Substitutions in a minibinder against an Imm21 family immunity protein

The target was an Imm21 family immunity protein from Betaproteobacteria, possibly a single domain of it: MRAHWINSNGGPYILASSYAASLWRATNGIFADNSDEYANDYQRACEINGYAGVIQSDDRSILVIDDLPSDLAVYLNTDTEAVLVKWVGAESDEKIWAALDAEMEFPFQILDFDFQITESELVIFDSSELFADVGENKLFLKLSLGVYSVEVLNYEPHDQLILQLFRLRRFLSTTTP

The starting design was a 67-residue minibinder: MSRRDRPPLSDEELVREARELLEAVLNAPPGGYTKPEVRRELAEIMAGNPFIPRRFVELAREILALV

Every structure and binding effect described here was computed, and none was measured.

1. The first mutant changed R to D at position 39, in the binder's second helix. The arginine hydrogen-bonded to the backbone of target G10 and D67, packed against G10 and P12, and formed a salt bridge with D66. Predicted verdict: a large loss against the reference, meaning the best design so far. The aspartate touched target G10 and G11 but sat near D66, and binder K35 lost hydrogen bonds to target C46, I48 and N49. Trading attraction for repulsion probably contributed.

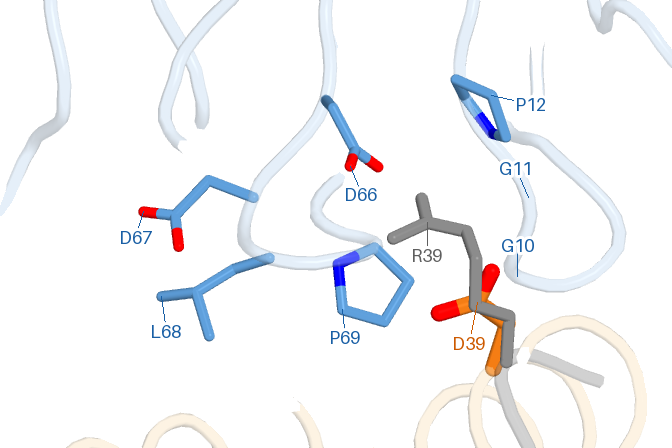
R to D at position 39, with the old side chain gray, the new one orange, and target residues including G10, D66 and D67 blue. Dashes in these pictures mark polar contacts in a single prediction; the text follows the consensus of the predictions, so the two can differ.

2. Next came P to R at position 50, in a binder loop whose backbone there hydrogen-bonded to target W87 and A90. The thing to know is that it left the predicted interaction about the same. Arginine kept those bonds and added one to the backbone of target E91, apparently worth little. The reference stayed.

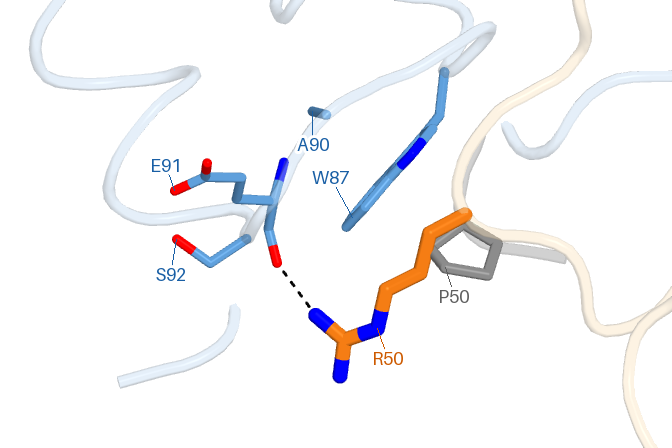
P to R at position 50, with target W87, A90 and E91.

3. As for R to H at position 39, replacing the arginine that bridged to target D66, the binder ended up with far worse predicted binding. Histidine hydrogen-bonded to D66 and packed against target G11 and P12, but the backbone bonds to G10 and D67 were gone. Since no negative charge was introduced, the site seemed to need arginine's reach and multiple hydrogen-bond donors.

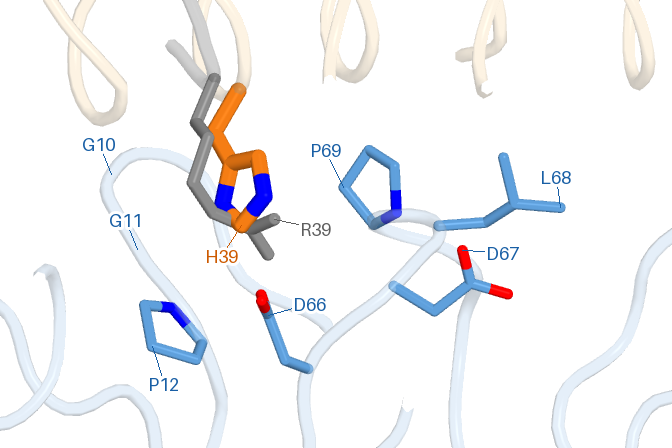
R to H at position 39, with target G11, P12 and D66.

4. Binder L42, in the second helix, only grazed target P69. Introducing L to A at position 42 lowered predicted binding sharply. The mutant could not be placed on the target with confidence. So faint a contact hardly explained this; leucine may have supported the binder's own packing.

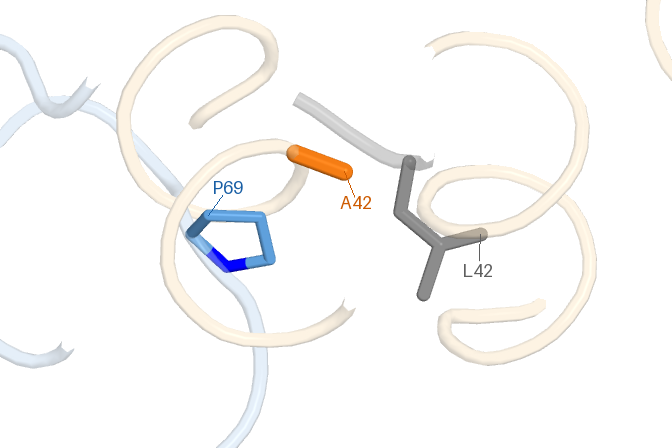
L to A at position 42, overlaid on the earlier design's pose, with target P69.

5. L to Y at position 42 put an aromatic ring in place of that same light contact with target P69. Predicted binding was far down on the reference, and again no reliable bound structure emerged. With both a smaller and a larger residue faring badly, the space appeared to be fitted to leucine.

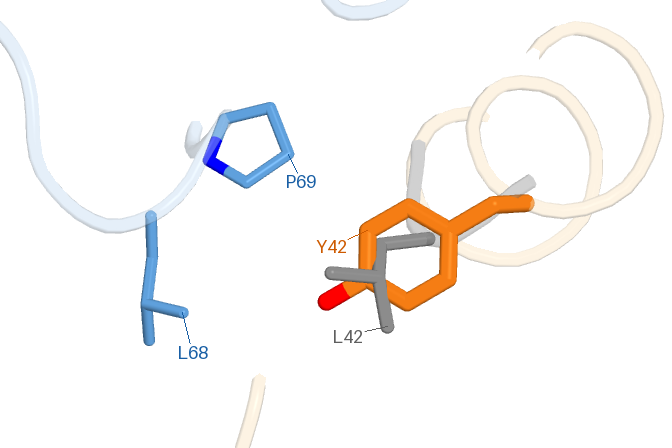
L to Y at position 42, overlaid on the earlier design's pose, with target L68 and P69.

6. E to Y at position 37 replaced a second-helix residue that had no lasting contact with the target. Computed verdict: neutral. Tyrosine found no steady partner either, suggesting that this position lay outside the working interface.

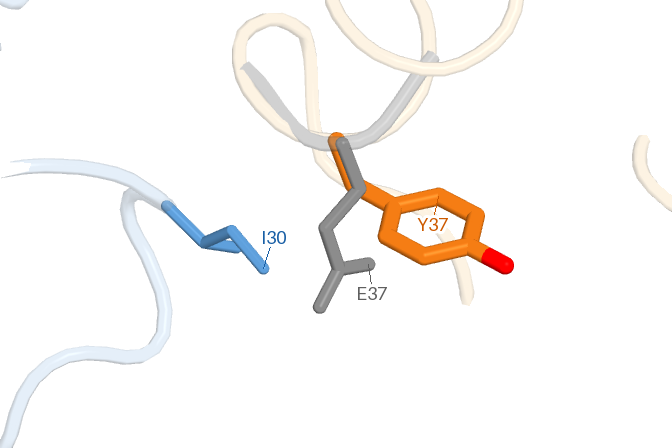
E to Y at position 37, with target I30.

7. F to L at position 51 altered a binder loop residue that packed against target G89, D159, Q160 and I162. The point here is that it strengthened the predicted interaction, and this mutant became the reference. Leucine lay against target A90, E91 and Q160. Binder L42, P50 and I52 gained packing with target P69, W87 and G89 respectively, while binder A43 and V57 lost theirs and I52 lost its backbone bond to target V88. A smaller, nonaromatic side chain may have let the loop settle more comfortably.

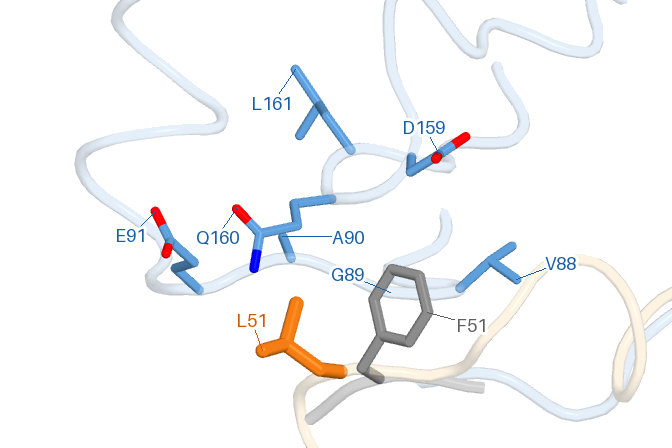
F to L at position 51, with target G89, A90, E91 and Q160.

8. As for R to S at position 3, in the binder's opening loop, it removed a side chain resting on target N7. The mutant, which carried L51 from the new reference, was predicted to bind about as well as before. Serine made no persistent contact, and the bond from binder K35 to target C46 lapsed. Neither contact seemed essential.

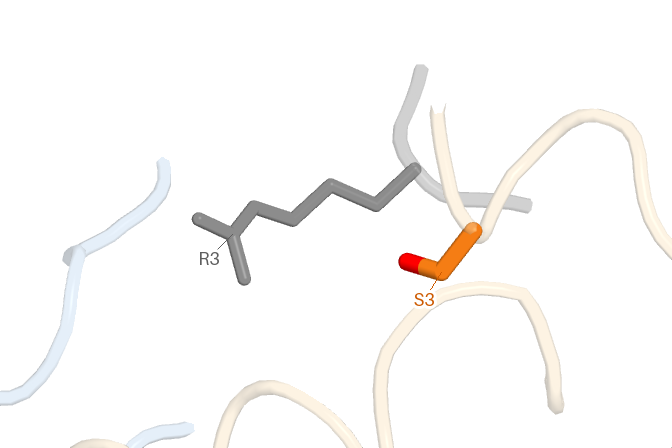
R to S at position 3, with the old binder overlaid on the new pose and no target residue near enough to draw.

9. In the current reference, binder L42 packed against target P69. Introducing L to F at position 42 greatly lowered predicted binding. The binder shifted, phenylalanine held no steady contact, and binder K35 lost its bonds to target C46 and N49. Hydrophobicity alone was apparently not enough without leucine's size and shape.

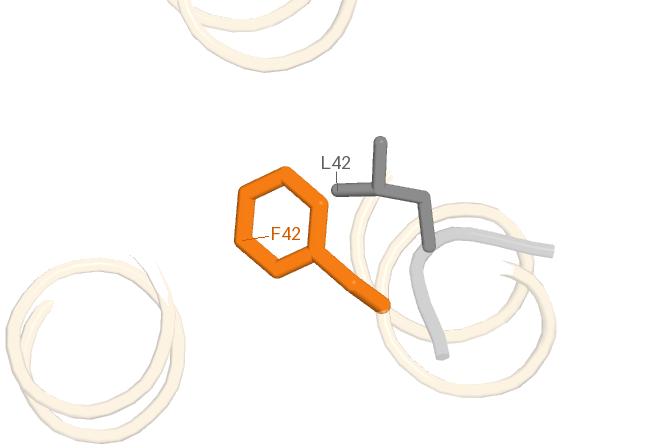
L to F at position 42, with the old binder overlaid on the new pose and no target residue near enough to draw.

10. P to Y at position 50 replaced a proline that now packed against target W87, besides making backbone bonds to W87 and A90. Predicted binding fell far below the reference, and the mutant had no dependable placement. Arginine had been tolerated here in the starting design, so the trouble was probably the bulky, rigid ring more than the loss of proline.

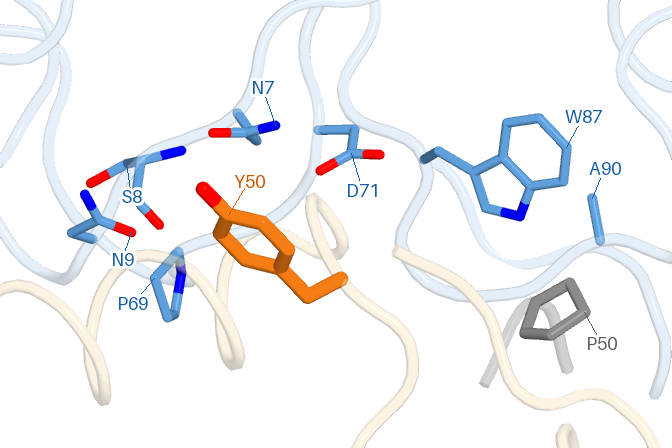
P to Y at position 50, overlaid on the earlier design's pose, with target residues including P69, W87 and A90.

11. E to M at position 37 returned to the glutamate that had no regular target partner. Predicted verdict: neutral. Methionine also made no steady contact. As with tyrosine, losing the charge seemed to matter little at a position so detached from the target.

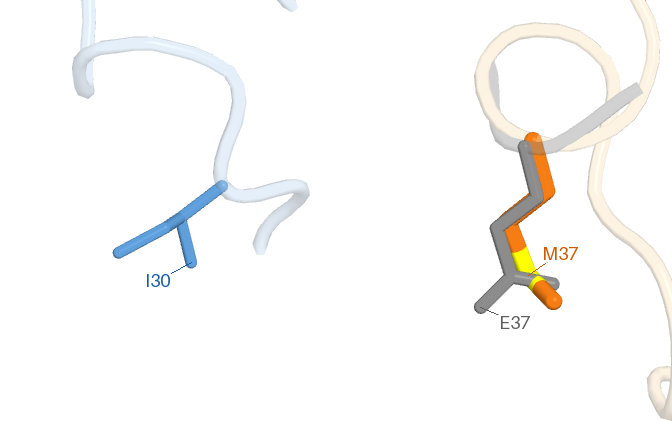
E to M at position 37, with target I30.

12. R to L at position 3 again replaced the arginine lying against target N7. What matters is that it left the modelled interaction essentially alone. Leucine, like serine, did not hold on to the target, so this end of the binder probably contributed little.

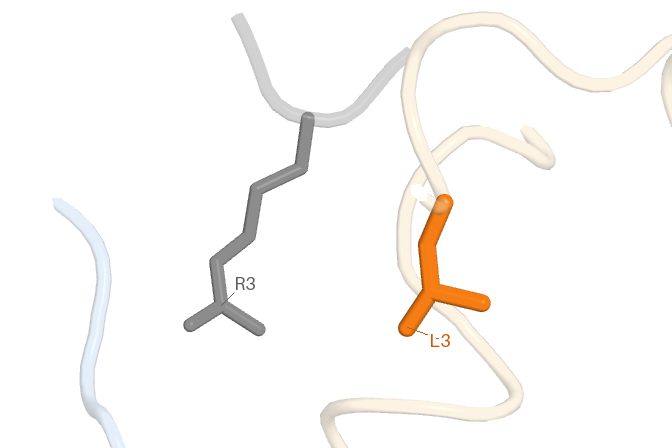
R to L at position 3, with the old binder overlaid on the new pose and no target residue near enough to draw.

13. As for V to F at position 57, in the third helix, the valine had only brushed target L68, V88 and I162. The binder ended up with far worse predicted binding. Phenylalanine did pack against those hydrophobic residues, but binder R39 came near the like-charged target K86, and binder K35 lost its bond to target C46. The ring may have wedged the partners out of their preferred alignment, outweighing the extra contact.

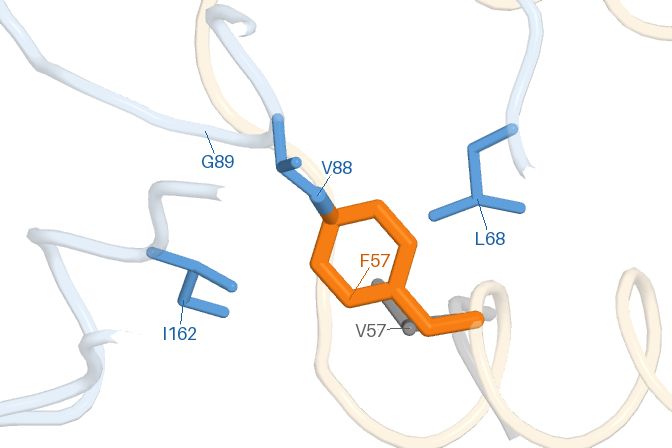
V to F at position 57, with target L68, V88 and I162.

14. Binder M46, in the second helix, packed against target P69. Introducing M to Q at position 46 lowered predicted binding by a wide margin. Glutamine only skimmed target P69 and S70, and binder L42 lost its packing on P69 too. The nonpolar proline ring probably needed a nonpolar cover, which an amide of similar length could not supply.

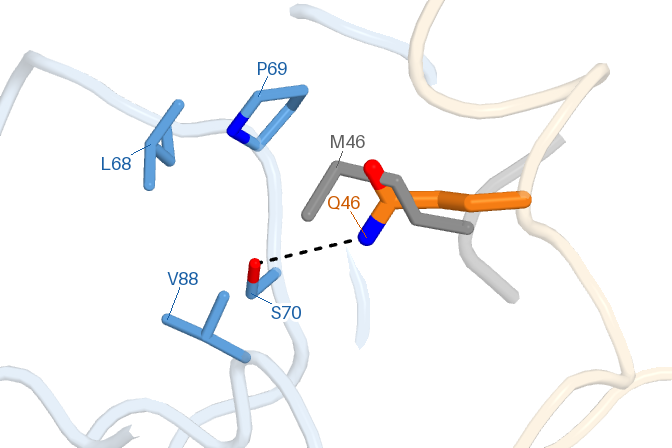
M to Q at position 46, with target P69 and S70.

15. R to K at position 61 changed a third-helix residue that formed a salt bridge with target D67, packed against L68 and hydrogen-bonded to N154. Predicted binding was level with the reference. Lysine kept the salt bridge and packing but dropped the bond to N154, suggesting that a long, positive side chain was sufficient here.

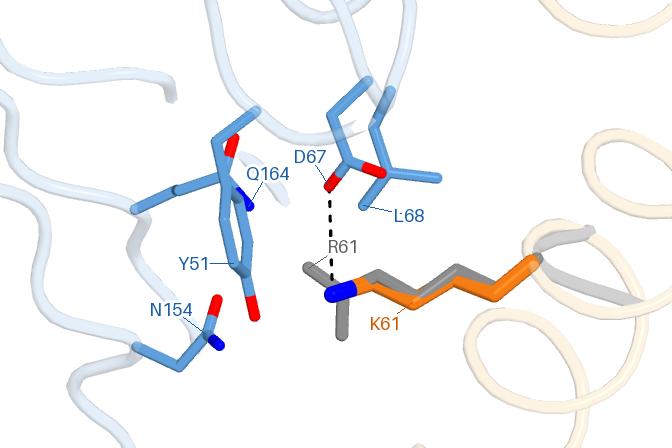
R to K at position 61, with target D67, L68 and N154.

16. L to M at position 51 replaced the leucine lying against target A90, E91 and Q160. Modelled verdict: neutral, so leucine stayed. Methionine touched the same residues, and contacts returned between binder A43, I52 and V57 and target N9, V88 and L68 respectively, though some packing was lost elsewhere. The site seemed content with either flexible, nonaromatic side chain.

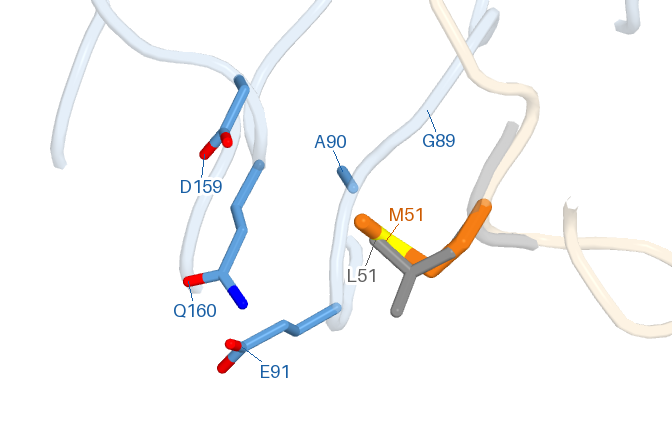
L to M at position 51, with target A90, E91 and Q160.

17. R to W at position 39 removed the salt bridge to target D66, the packing on G10 and P12, and backbone bonds that now reached G10, G11 and D67. The key finding was a severely weakened predicted interaction. No trustworthy bound arrangement was found. Like aspartate and histidine, tryptophan presumably could not match arginine's combination of reach, charge and hydrogen bonding.

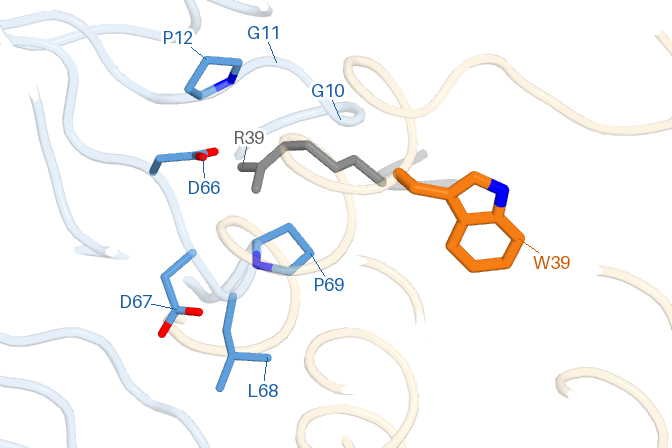
R to W at position 39, overlaid on the earlier design's pose, with target residues including G10, D66 and D67.

18. As for P to G at position 53, in the loop before the third helix, the proline had only a glancing contact with target I162. The binder ended up with better predicted binding, and this mutant became the reference. Glycine was just as marginal against I162. Binder I52 regained its backbone bond to target V88, and binder A43 and V57 their packing on target N9 and L68. Those contacts had also returned with M51 without benefit, so they did not fully explain the gain; a freer backbone may have eased strain in the loop.

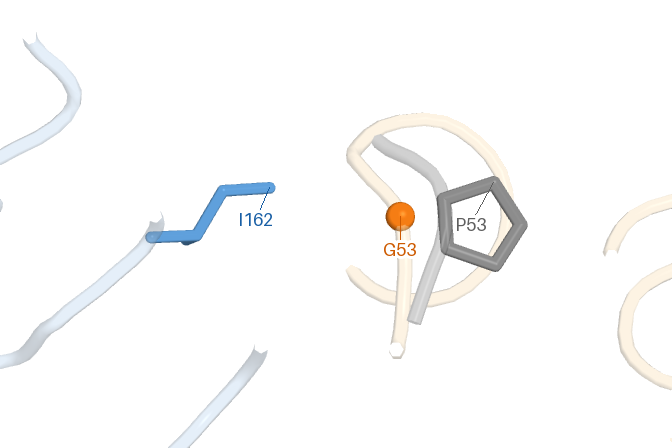
P to G at position 53, with target I162.

The best design overall combined F to L at position 51 with P to G at position 53, and was predicted to bind far better than the start, with a confidently modelled interface: MSRRDRPPLSDEELVREARELLEAVLNAPPGGYTKPEVRRELAEIMAGNPLIGRRFVELAREILALV

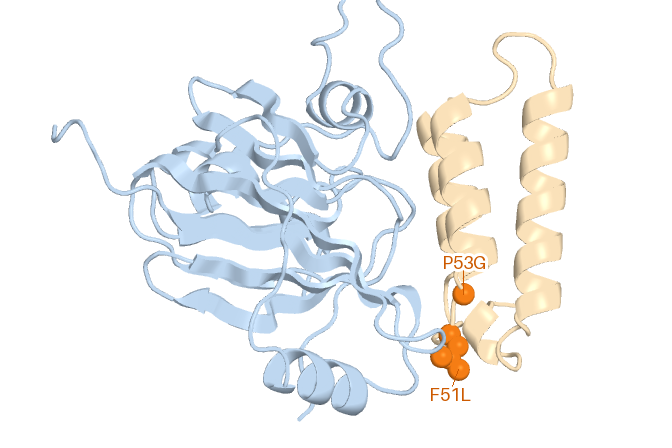
The whole final complex, with the target pale blue, the binder pale orange, and side chains differing from the start as orange spheres.

What did this target want? The predictions favored positive side chains facing its D66 and D67. Binder position 39 needed arginine, while position 61 accepted arginine or lysine. Binder K35 also paired with target D66 and R54 with target E156, though neither was tested by substitution.

Around target P69, the predictions favored a closely fitted nonpolar surface, with leucine at binder position 42 and methionine at 46. Along target W87 to A90, they favored a loop making backbone hydrogen bonds from binder positions 50 and 52, with proline or arginine at 50, leucine or methionine at 51, and glycine at 53. Valine suited position 57, and positions 3 and 37 tolerated the substitutions tried.

The choices to avoid, by these predictions, were replacing binder R39, shrinking L42, making position 46 polar, and placing aromatic rings at 42, 50, 51 or 57. Both predicted gains came from smaller residues in the binder loop beside the target's strand.